# Designing a minibinder for an Acinetobacter hydrolase

The target is ADP-ribosyl-(dinitrogen reductase) hydrolase from Acinetobacter.

Target sequence: MDVEEPALKFVFSPKISTKLADENHNVSEQEVREAFFNSDGRSLIDPREKHKTNPPTLWFVSETNKGRILKVCYVFDGEHTVYVKTAYEATDNIIRIFEKYSN

Starting binder: MKKGKNLYSKLLAAAVFLGALDSKGLIKTIEEVRKFMRKNKFKDLKDPKKRKEFLRLLKKHAKEIVKIAEEEASSSYYREFIEFFKALAQ

Modelled complex:
């Protein structure tokens, strides 16, 4: 039996893969997928990017399966592809901002 | 429409789109959909019962979702989602 098609496709460019692996980020691709699927879907527009991308760059805060809290920034193609732009451990301030503005 | 996209993939894509609208406060008028999304996580749509309920809610409110999306979308890159919701509205 063939494996079912992936429900969402996550794309990490070589530059992004290198960035996420560095010691300032230290986030695996699997952790990003976990954070995405553990979220309820609310996302904010990245204000640094709202004039520079189409589709817009969005971000959210969510946790990995082990409870690590990440900020994830991505672009969605409107169909099924998520282009990951960055991810890193969320500070308390970032969590507070996300919760304040996603309601 | 390409063959190979399954209902699960389409429902996840719909949830991404609606989640962005929800963050802007744009789906308050379809409270059942808003409540379903906030009560669940994307991973919960792996459960066929959750997918069936979500689809039912999307069909019930499809015309309003199309109206909101067409008023908010400033570009045509969401067109396939709008067509999906239009098909559900029939």
């Amino acid at each position: 039996m063939d494996v079912e098609e992936p429900a969402l496709k996550f794309v990490f460019s070589p530059k992004i893969s290198t960035k996420l692996a560095d010691e300032n980020h230290n986030v695996s691709e699997q952790e990003v997928r976990e954070a995405f699927f553990n979220s309820d879907g609310r996302s904010l527009i990245d204000p640094r990017e709202k004039h520079k991308t189409n589709p817009p760059t969005l971000w959210f805060v969510s946790e990995t399966n082990k409870g690590r809290i990440l900020k994830v920034c991505y672009v969605f193609d409107g169909e099924h592809t998520v282009y990951v732009k960055t991810a890193y451990e969320a500070t308390d301030n970032i969590i507070r901002i996300f919760e304040k503005y996603s309601n | 429409m390409k063959k190979g996209k399954n209902l699960y993939s389409k429902l996840l894509a719909a949830a991404v789109f609606l989640g962005a609208l929800d963050s802007k406060g744009l789906i308050k008028t379809i409270e059942e959909v808003r409540k379903f999304m906030r009560k669940n996580k994307f991973k919960d749509l792996k459960d066929p019962k959750k997918r069936k309920e979500f689809l039912r809610l999307l069909k019930k409110h499809a015309k309003e979702i199309v109206k909101i999306a067409e008023e908010e979308a400033s570009s045509s890159y969401y067109r396939e989602f709008i067509e999906f919701f239009k098909a559900l509205a029939q």

All structures and effects here are computed, not measured, with each verdict drawn from a comparison of predicted interfaces.

## Gly19Ala/Phe81Leu

Problem: How does Gly19Ala/Phe81Leu compare with the starting binder?

Solution: Predicted binding is essentially unchanged, so the starting design stays. In helix 1, Ala19 rests on target Gly41, which glycine only grazed. In helix 5, Leu81 loses the ring's packing on target Phe76 and only brushes Gly78. Gain and loss may cancel.

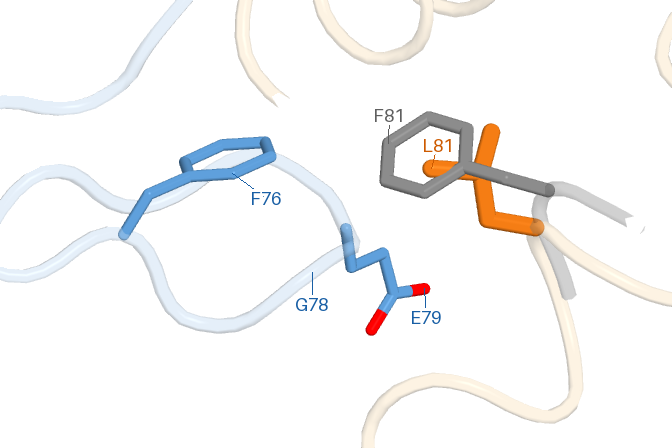
Phe81Leu near target Phe76, Gly78 and Glu79, with the old side chain gray, the new one orange and target residues blue. Dashes in these pictures mark polar contacts in a single prediction; some don't hold up in repeat predictions, and the text doesn't count them.

## Ser9Phe/Lys41Ser

Problem: What does Ser9Phe/Lys41Ser do to the complex?

Solution: It is predicted to destabilize it severely and is dropped. No reliable binding arrangement emerges. Ser9 hydrogen-bonded to the backbone of target Ala7, which a phenylalanine side chain cannot do, and the binder's loop residue Lys41 lay against target Asn38. Either loss could matter.

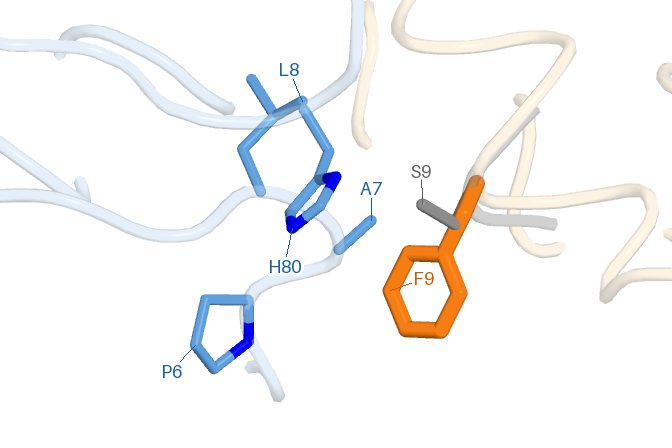
Ser9Phe beside target Pro6, Ala7, Leu8 and His80.

## Phe42Ile/Phe81Ile

Problem: What if two binder rings give way to isoleucine in Phe42Ile/Phe81Ile?

Solution: Predicted binding is stronger, and this mutant becomes the best design so far. In helix 3, Ile42 still packs against target Phe36, Phe37 and Gly41, keeping a backbone hydrogen bond to Ser39 but not the one to Phe37. Ile81 keeps target Gly78 and loses Phe76. Neither ring seems essential, but these contacts do not explain the gain or assign the credit.

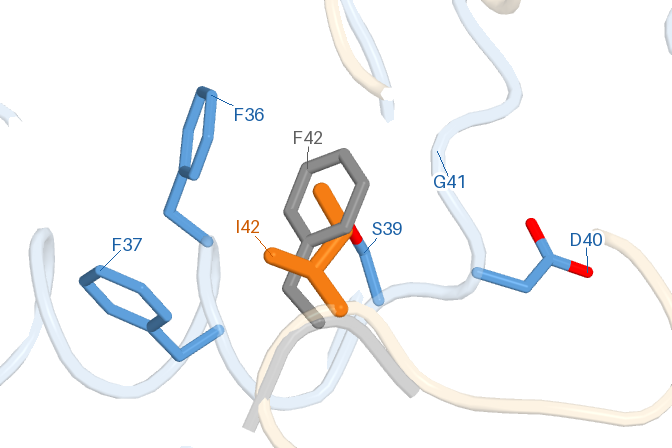
Phe42Ile among target Phe36, Phe37, Ser39, Asp40 and Gly41.

## Gly19Phe/Arg38Lys

Problem: How does the best design so far respond to Gly19Phe/Arg38Lys?

Solution: The calculation strongly disfavors the mutant, which cannot be placed confidently and is discarded. Gly19 sat beside target Gly41, Arg42 and Ser43, where a ring may not fit. Arg38, in helix 2, lay against target Arg42 despite their like charges and hydrogen-bonded to the Ser102 backbone, which the shorter lysine might miss.

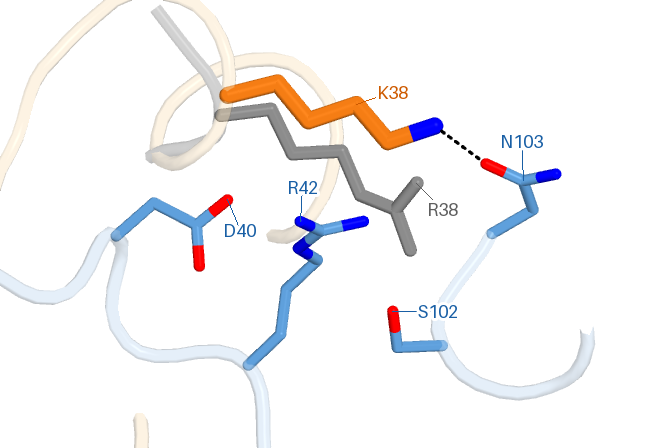
Arg38Lys near target Asp40, Arg42, Ser102 and Asn103.

## Gly19Ser/Tyr77Leu

Problem: Does Gly19Ser/Tyr77Leu help or hurt?

Solution: It weakens predicted binding and is not kept. Ser19 adds hydrogen bonds to the backbone of target Gly41 and Ser43, but binder Ser9 and Ser23 lose theirs. The loop residue Tyr77 covered target Asn54, Pro55 and Asp77, whereas leucine reaches only Pro55. The new bonds apparently fail to repay these losses.

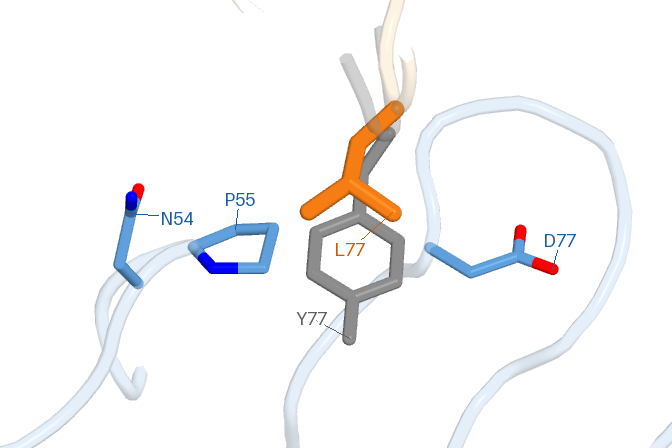
Tyr77Leu beside target Asn54, Pro55 and Asp77.

## Ser75Arg/Ile81Tyr

Problem: What follows from the larger side chains of Ser75Arg/Ile81Tyr?

Solution: Predicted binding is much weaker, and the mutant is set aside. Ser75 grazed target Asn54, while Arg75 finds no lasting partner. Tyr81 regains target Phe76, but binder Tyr78 leaves target Pro55 and Gly78, and Ser9 loses its hydrogen bond. The extra bulk may displace neighbouring contacts.

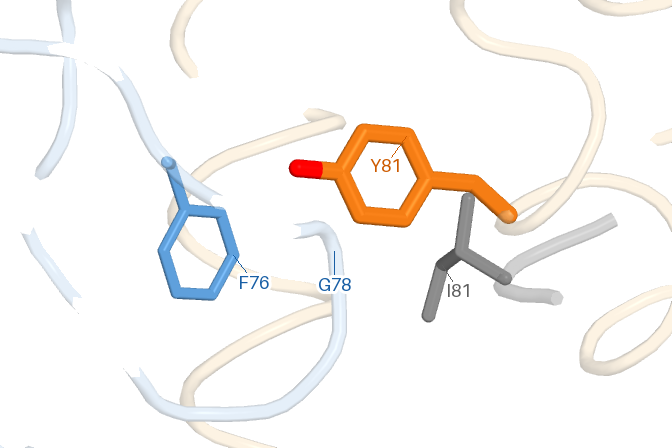
Ile81Tyr near target Phe76 and Gly78, with the old binder laid onto the new pose.

## Lys43Val

Problem: What is the effect of Lys43Val in the binder's helix 3?

Solution: This substitution is predicted to stabilize the complex and is carried forward. Valine keeps the packing and backbone hydrogen bond with target Phe37, while giving up lysine's contacts with Asn38, including a hydrogen bond. A compact nonpolar group probably suits the Phe37 ring better than a flexible, charged one.

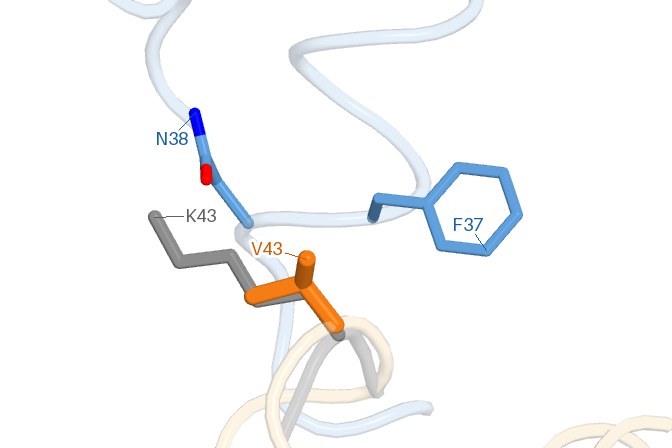
Lys43Val beside target Phe37 and Asn38.

## Ala13Asp/Arg38Lys

Problem: How does the mutant Ala13Asp/Arg38Lys fare?

Solution: It is heavily disfavored by the calculation, yields no dependable pose and is dropped. Ala13, in helix 1, touched target Phe76, a nonpolar surface where burying a carboxylate would be costly. Lys38 may again miss arginine's bond to the target Ser102 backbone, so the blame cannot be divided.

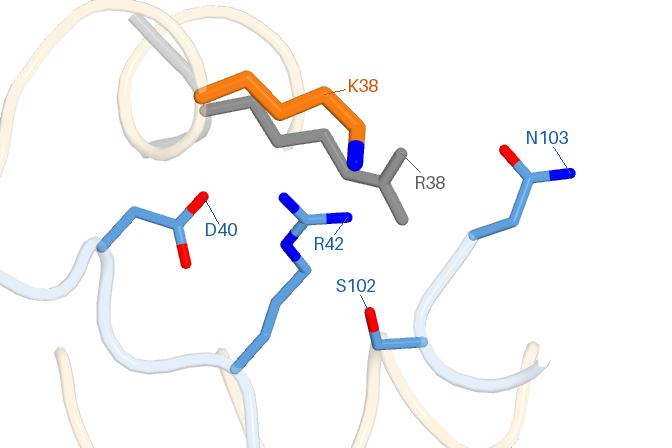
Arg38Lys near target Asp40, Arg42, Ser102 and Asn103, with the mutant laid onto the earlier design's pose.

## Lys41Ile

Problem: What happens with Lys41Ile alone?

Solution: Predicted binding becomes far weaker, so lysine stays. It lay against target Asn38, and with isoleucine the binder's placement becomes uncertain. This loop position may need a long, flexible, charged side chain, which would also fit the result for Ser9Phe/Lys41Ser. One contact hardly explains so large an effect.

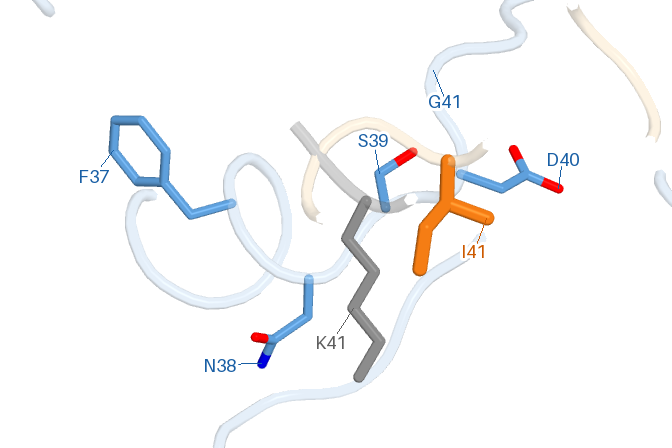
Lys41Ile near target Phe37, Asn38, Ser39, Asp40 and Gly41.

## Tyr8Phe

Problem: Does removing a helix 1 hydroxyl with Tyr8Phe matter?

Solution: The calculation disfavors it, and tyrosine is retained. Both rings pack on target Ala7. Elsewhere, binder Tyr77 gains a hydrogen bond to target Asn54 and Tyr78 slips off Pro55. The local contacts leave the hydroxyl's value unexplained.

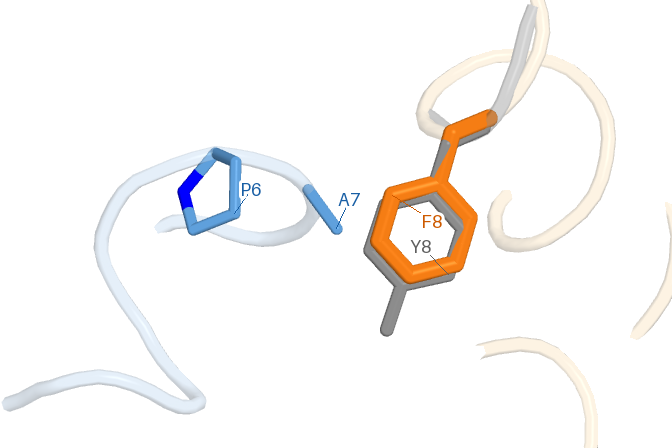
Tyr8Phe beside target Pro6 and Ala7.

## Ile42Tyr/Ser75Asn

Problem: How does Ile42Tyr/Ser75Asn affect the best design so far?

Solution: The mutant is predicted to destabilize the complex greatly and is rejected. It has no trustworthy pose. Ile42 fitted against target Phe36, Phe37 and Gly41, where tyrosine may be too long or too polar. Asn75 could also disturb the hydrogen bond that Ser75 now makes to target Asn54.

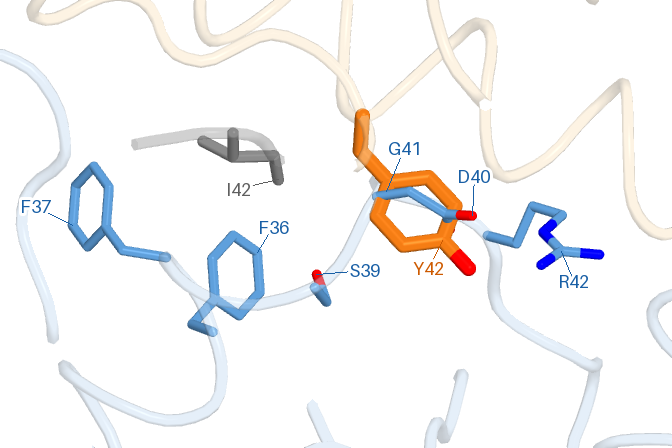
Ile42Tyr near target Phe36, Phe37 and Ser39 through Arg42, with the mutant laid onto the earlier design's pose.

## Ala13Val/Ile81Val

Problem: What do the two valines of Ala13Val/Ile81Val bring?

Solution: They bring much weaker predicted binding, and neither is kept. Val13 extends beyond target Phe76 to Glu79 and His80. Val81 only skims target Gly78, losing the backbone hydrogen bond that Ile81 makes there in the best design so far. The larger residue at 13 may push this target loop away.

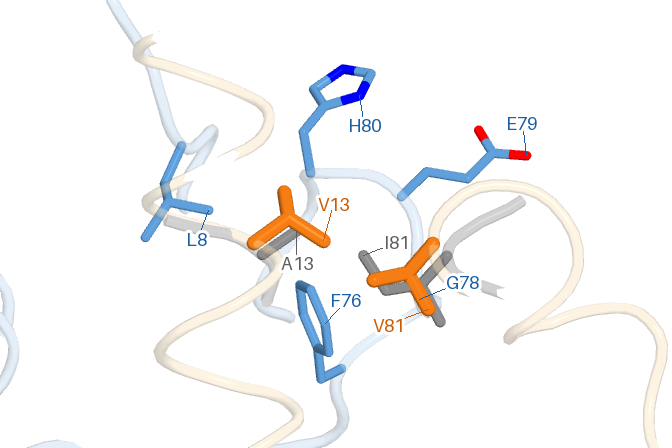
Ala13Val/Ile81Val near target Leu8, Phe76, Gly78, Glu79 and His80.

## Ile42Phe/Val43Arg

Problem: Where does Ile42Phe/Val43Arg leave the binder?

Solution: Predicted binding is weaker, so Ile42 and Val43 remain. Phe42 makes the same contacts as isoleucine. Arg43 keeps target Phe37 and adds hydrogen bonds to Asn38 and Asn65, while binder Asp22 and Ser23 lose packing on target Arg42 and Ser102. As with lysine at 43, polar bonds may be worth less than a compact nonpolar fit.

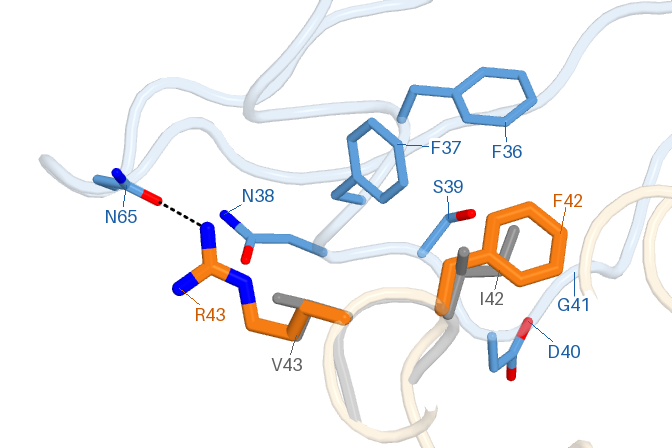
Ile42Phe/Val43Arg near target Phe36 through Gly41 and Asn65.

## Arg38Leu/Glu80Asn

Problem: What comes of removing two charges with Arg38Leu/Glu80Asn?

Solution: The pair is disfavored by the calculation and left behind. Leu38 still touches target Arg42, without the like charge, but cannot hydrogen-bond to the Ser102 backbone. In helix 5, Asn80 hydrogen-bonds to target Glu79, where glutamate merely packed. Binder Asp22 and Ser23 also lose packing. Easing charge repulsion apparently does not compensate.

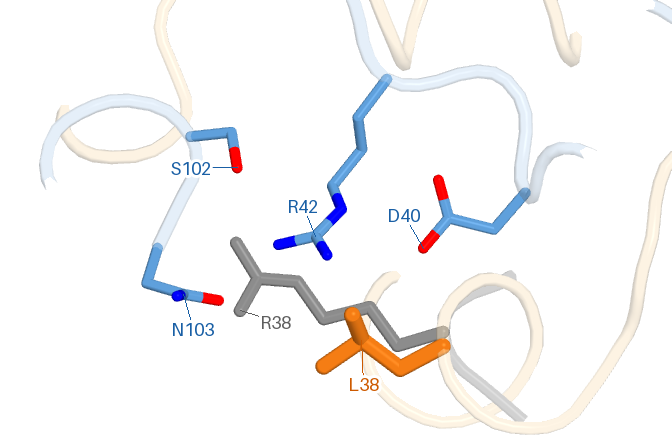
Arg38Leu near target Asp40, Arg42, Ser102 and Asn103.

## Met37Tyr/Glu80Arg

Problem: Is Met37Tyr/Glu80Arg favored or disfavored?

Solution: The calculation disfavors it by a wide margin, and it is dropped. Tyr37, in helix 2, only grazes target Asp40, as methionine did. Arg80 forms a salt bridge with target Glu79, but binder Ser9 loses target Ala7 entirely and Asp22 leaves Arg42. The new ion pair may come at the expense of how helix 1 sits.

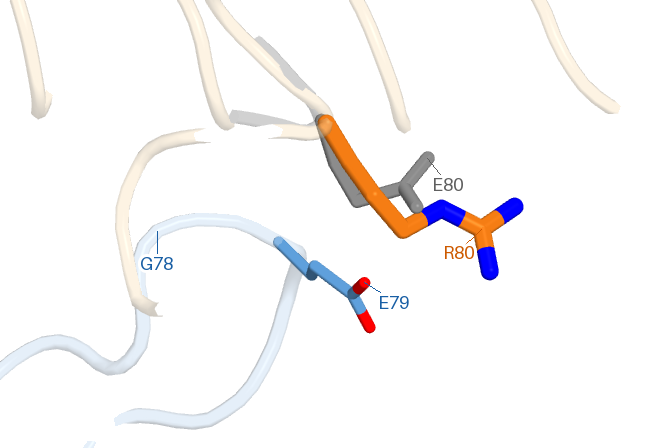
Glu80Arg beside target Gly78 and Glu79.

## Ala15Lys/Ala20Leu

Problem: What happens when Ala15Lys/Ala20Leu lengthens two side chains in helix 1?

Solution: Predicted binding is far stronger, making this mutant the best design so far. Both alanines had only marginal contact with the target. Lys15 now hydrogen-bonds to the backbone of target Asp40, and Leu20 packs on target Leu58, although binder Arg38 loses its bond to Ser102. Each plausibly fills unused space with matching chemistry, but their shares are unknown.

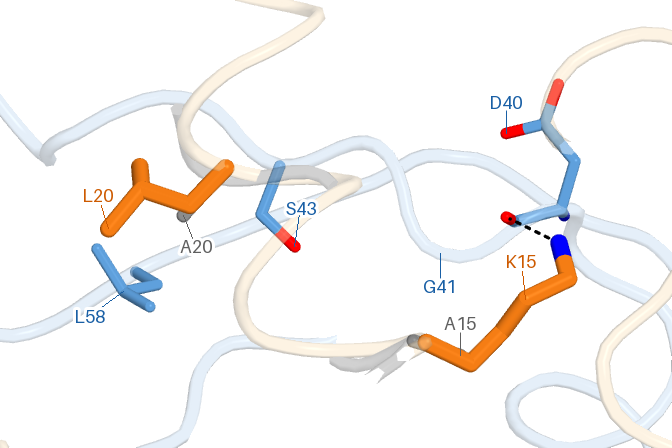
Ala15Lys/Ala20Leu near target Asp40, Gly41, Ser43 and Leu58.

## Ala13Leu/Ile42Phe

Problem: How does the complex respond to Ala13Leu/Ile42Phe?

Solution: A large destabilization is predicted, and the mutant is discarded. Leu13 touches target Leu8 and His80 as well as Phe76, while Phe42 repeats isoleucine's contacts. Binder Ser9 and Ser23 lose their hydrogen bonds to the target backbone, suggesting that bulk at 13 lifts helix 1 out of position.

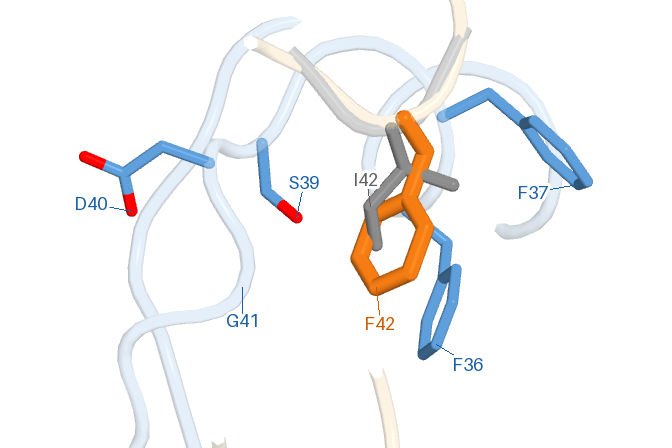
Ile42Phe among target Phe36, Phe37, Ser39, Asp40 and Gly41.

## Asp22Tyr/Lys41Ile

Problem: What is the outcome of Asp22Tyr/Lys41Ile?

Solution: Predicted binding falls sharply, no convincing pose is found, and neither substitution is kept. Asp22, in helix 1, lay against the oppositely charged target Arg42, and Lys41 against target Asn38. Lys41Ile was already strongly disfavored alone, so little can be concluded about Tyr22.

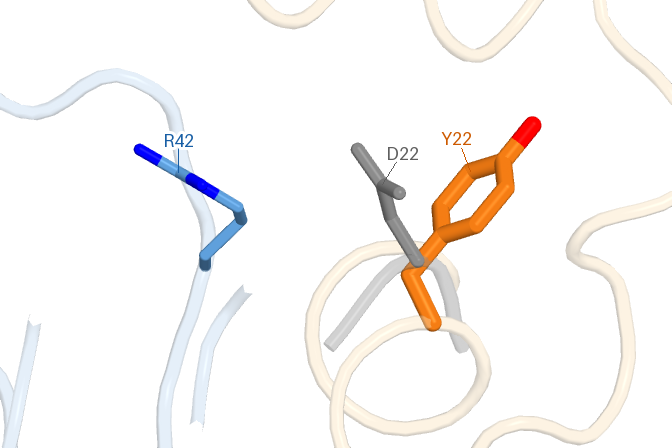
Asp22Tyr beside target Arg42.

## The final design

The best design overall carries Ala15Lys/Ala20Leu/Phe42Ile/Lys43Val/Phe81Ile. Its interface is modelled confidently, and its predicted binding is far stronger than the starting binder's.

Final sequence: MKKGKNLYSKLLAAKVFLGLLDSKGLIKTIEEVRKFMRKNKIVDLKDPKKRKEFLRLLKKHAKEIVKIAEEEASSSYYREIIEFFKALAQ

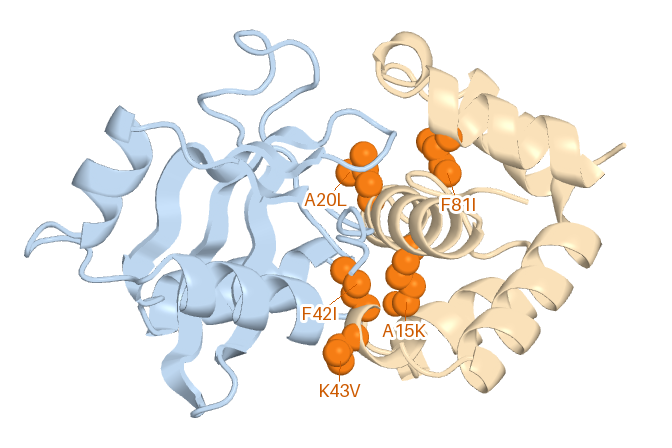
The final complex, with the target pale blue, the binder pale orange and side chains that differ from the start as orange spheres.

## What this target wants

The predictions favor compact nonpolar side chains on the target's hydrophobic surfaces: binder Ile42 and Val43 at Phe36 and Phe37, Ala13 and Val16 at Phe76, and Leu20 at Leu58. Binder Tyr8 and Leu12 cover target Ala7, while Tyr77, Tyr78 and Ile81 hold the loops around target Pro55 and Gly78.

Around these, the favored design hydrogen-bonds to the target backbone, from Ser9 to Ala7, Lys15 to Asp40 and Ser23 to Ser43, and pairs the backbone of binder residues 42 and 43 with target Phe37 and Ser39. It keeps Lys41 against target Asn38, and Asp22 and Arg38 beside target Arg42.

The calculation argues most directly against isoleucine at binder position 41, phenylalanine at 8 and lysine in place of valine at 43. Paired substitutions also suggest avoiding anything larger than alanine at 13, bulk at 19, tyrosine at 42 and replacement of Arg38. Added hydrogen bonds or salt bridges are not favored in themselves, especially when helix 1 loses its existing contacts.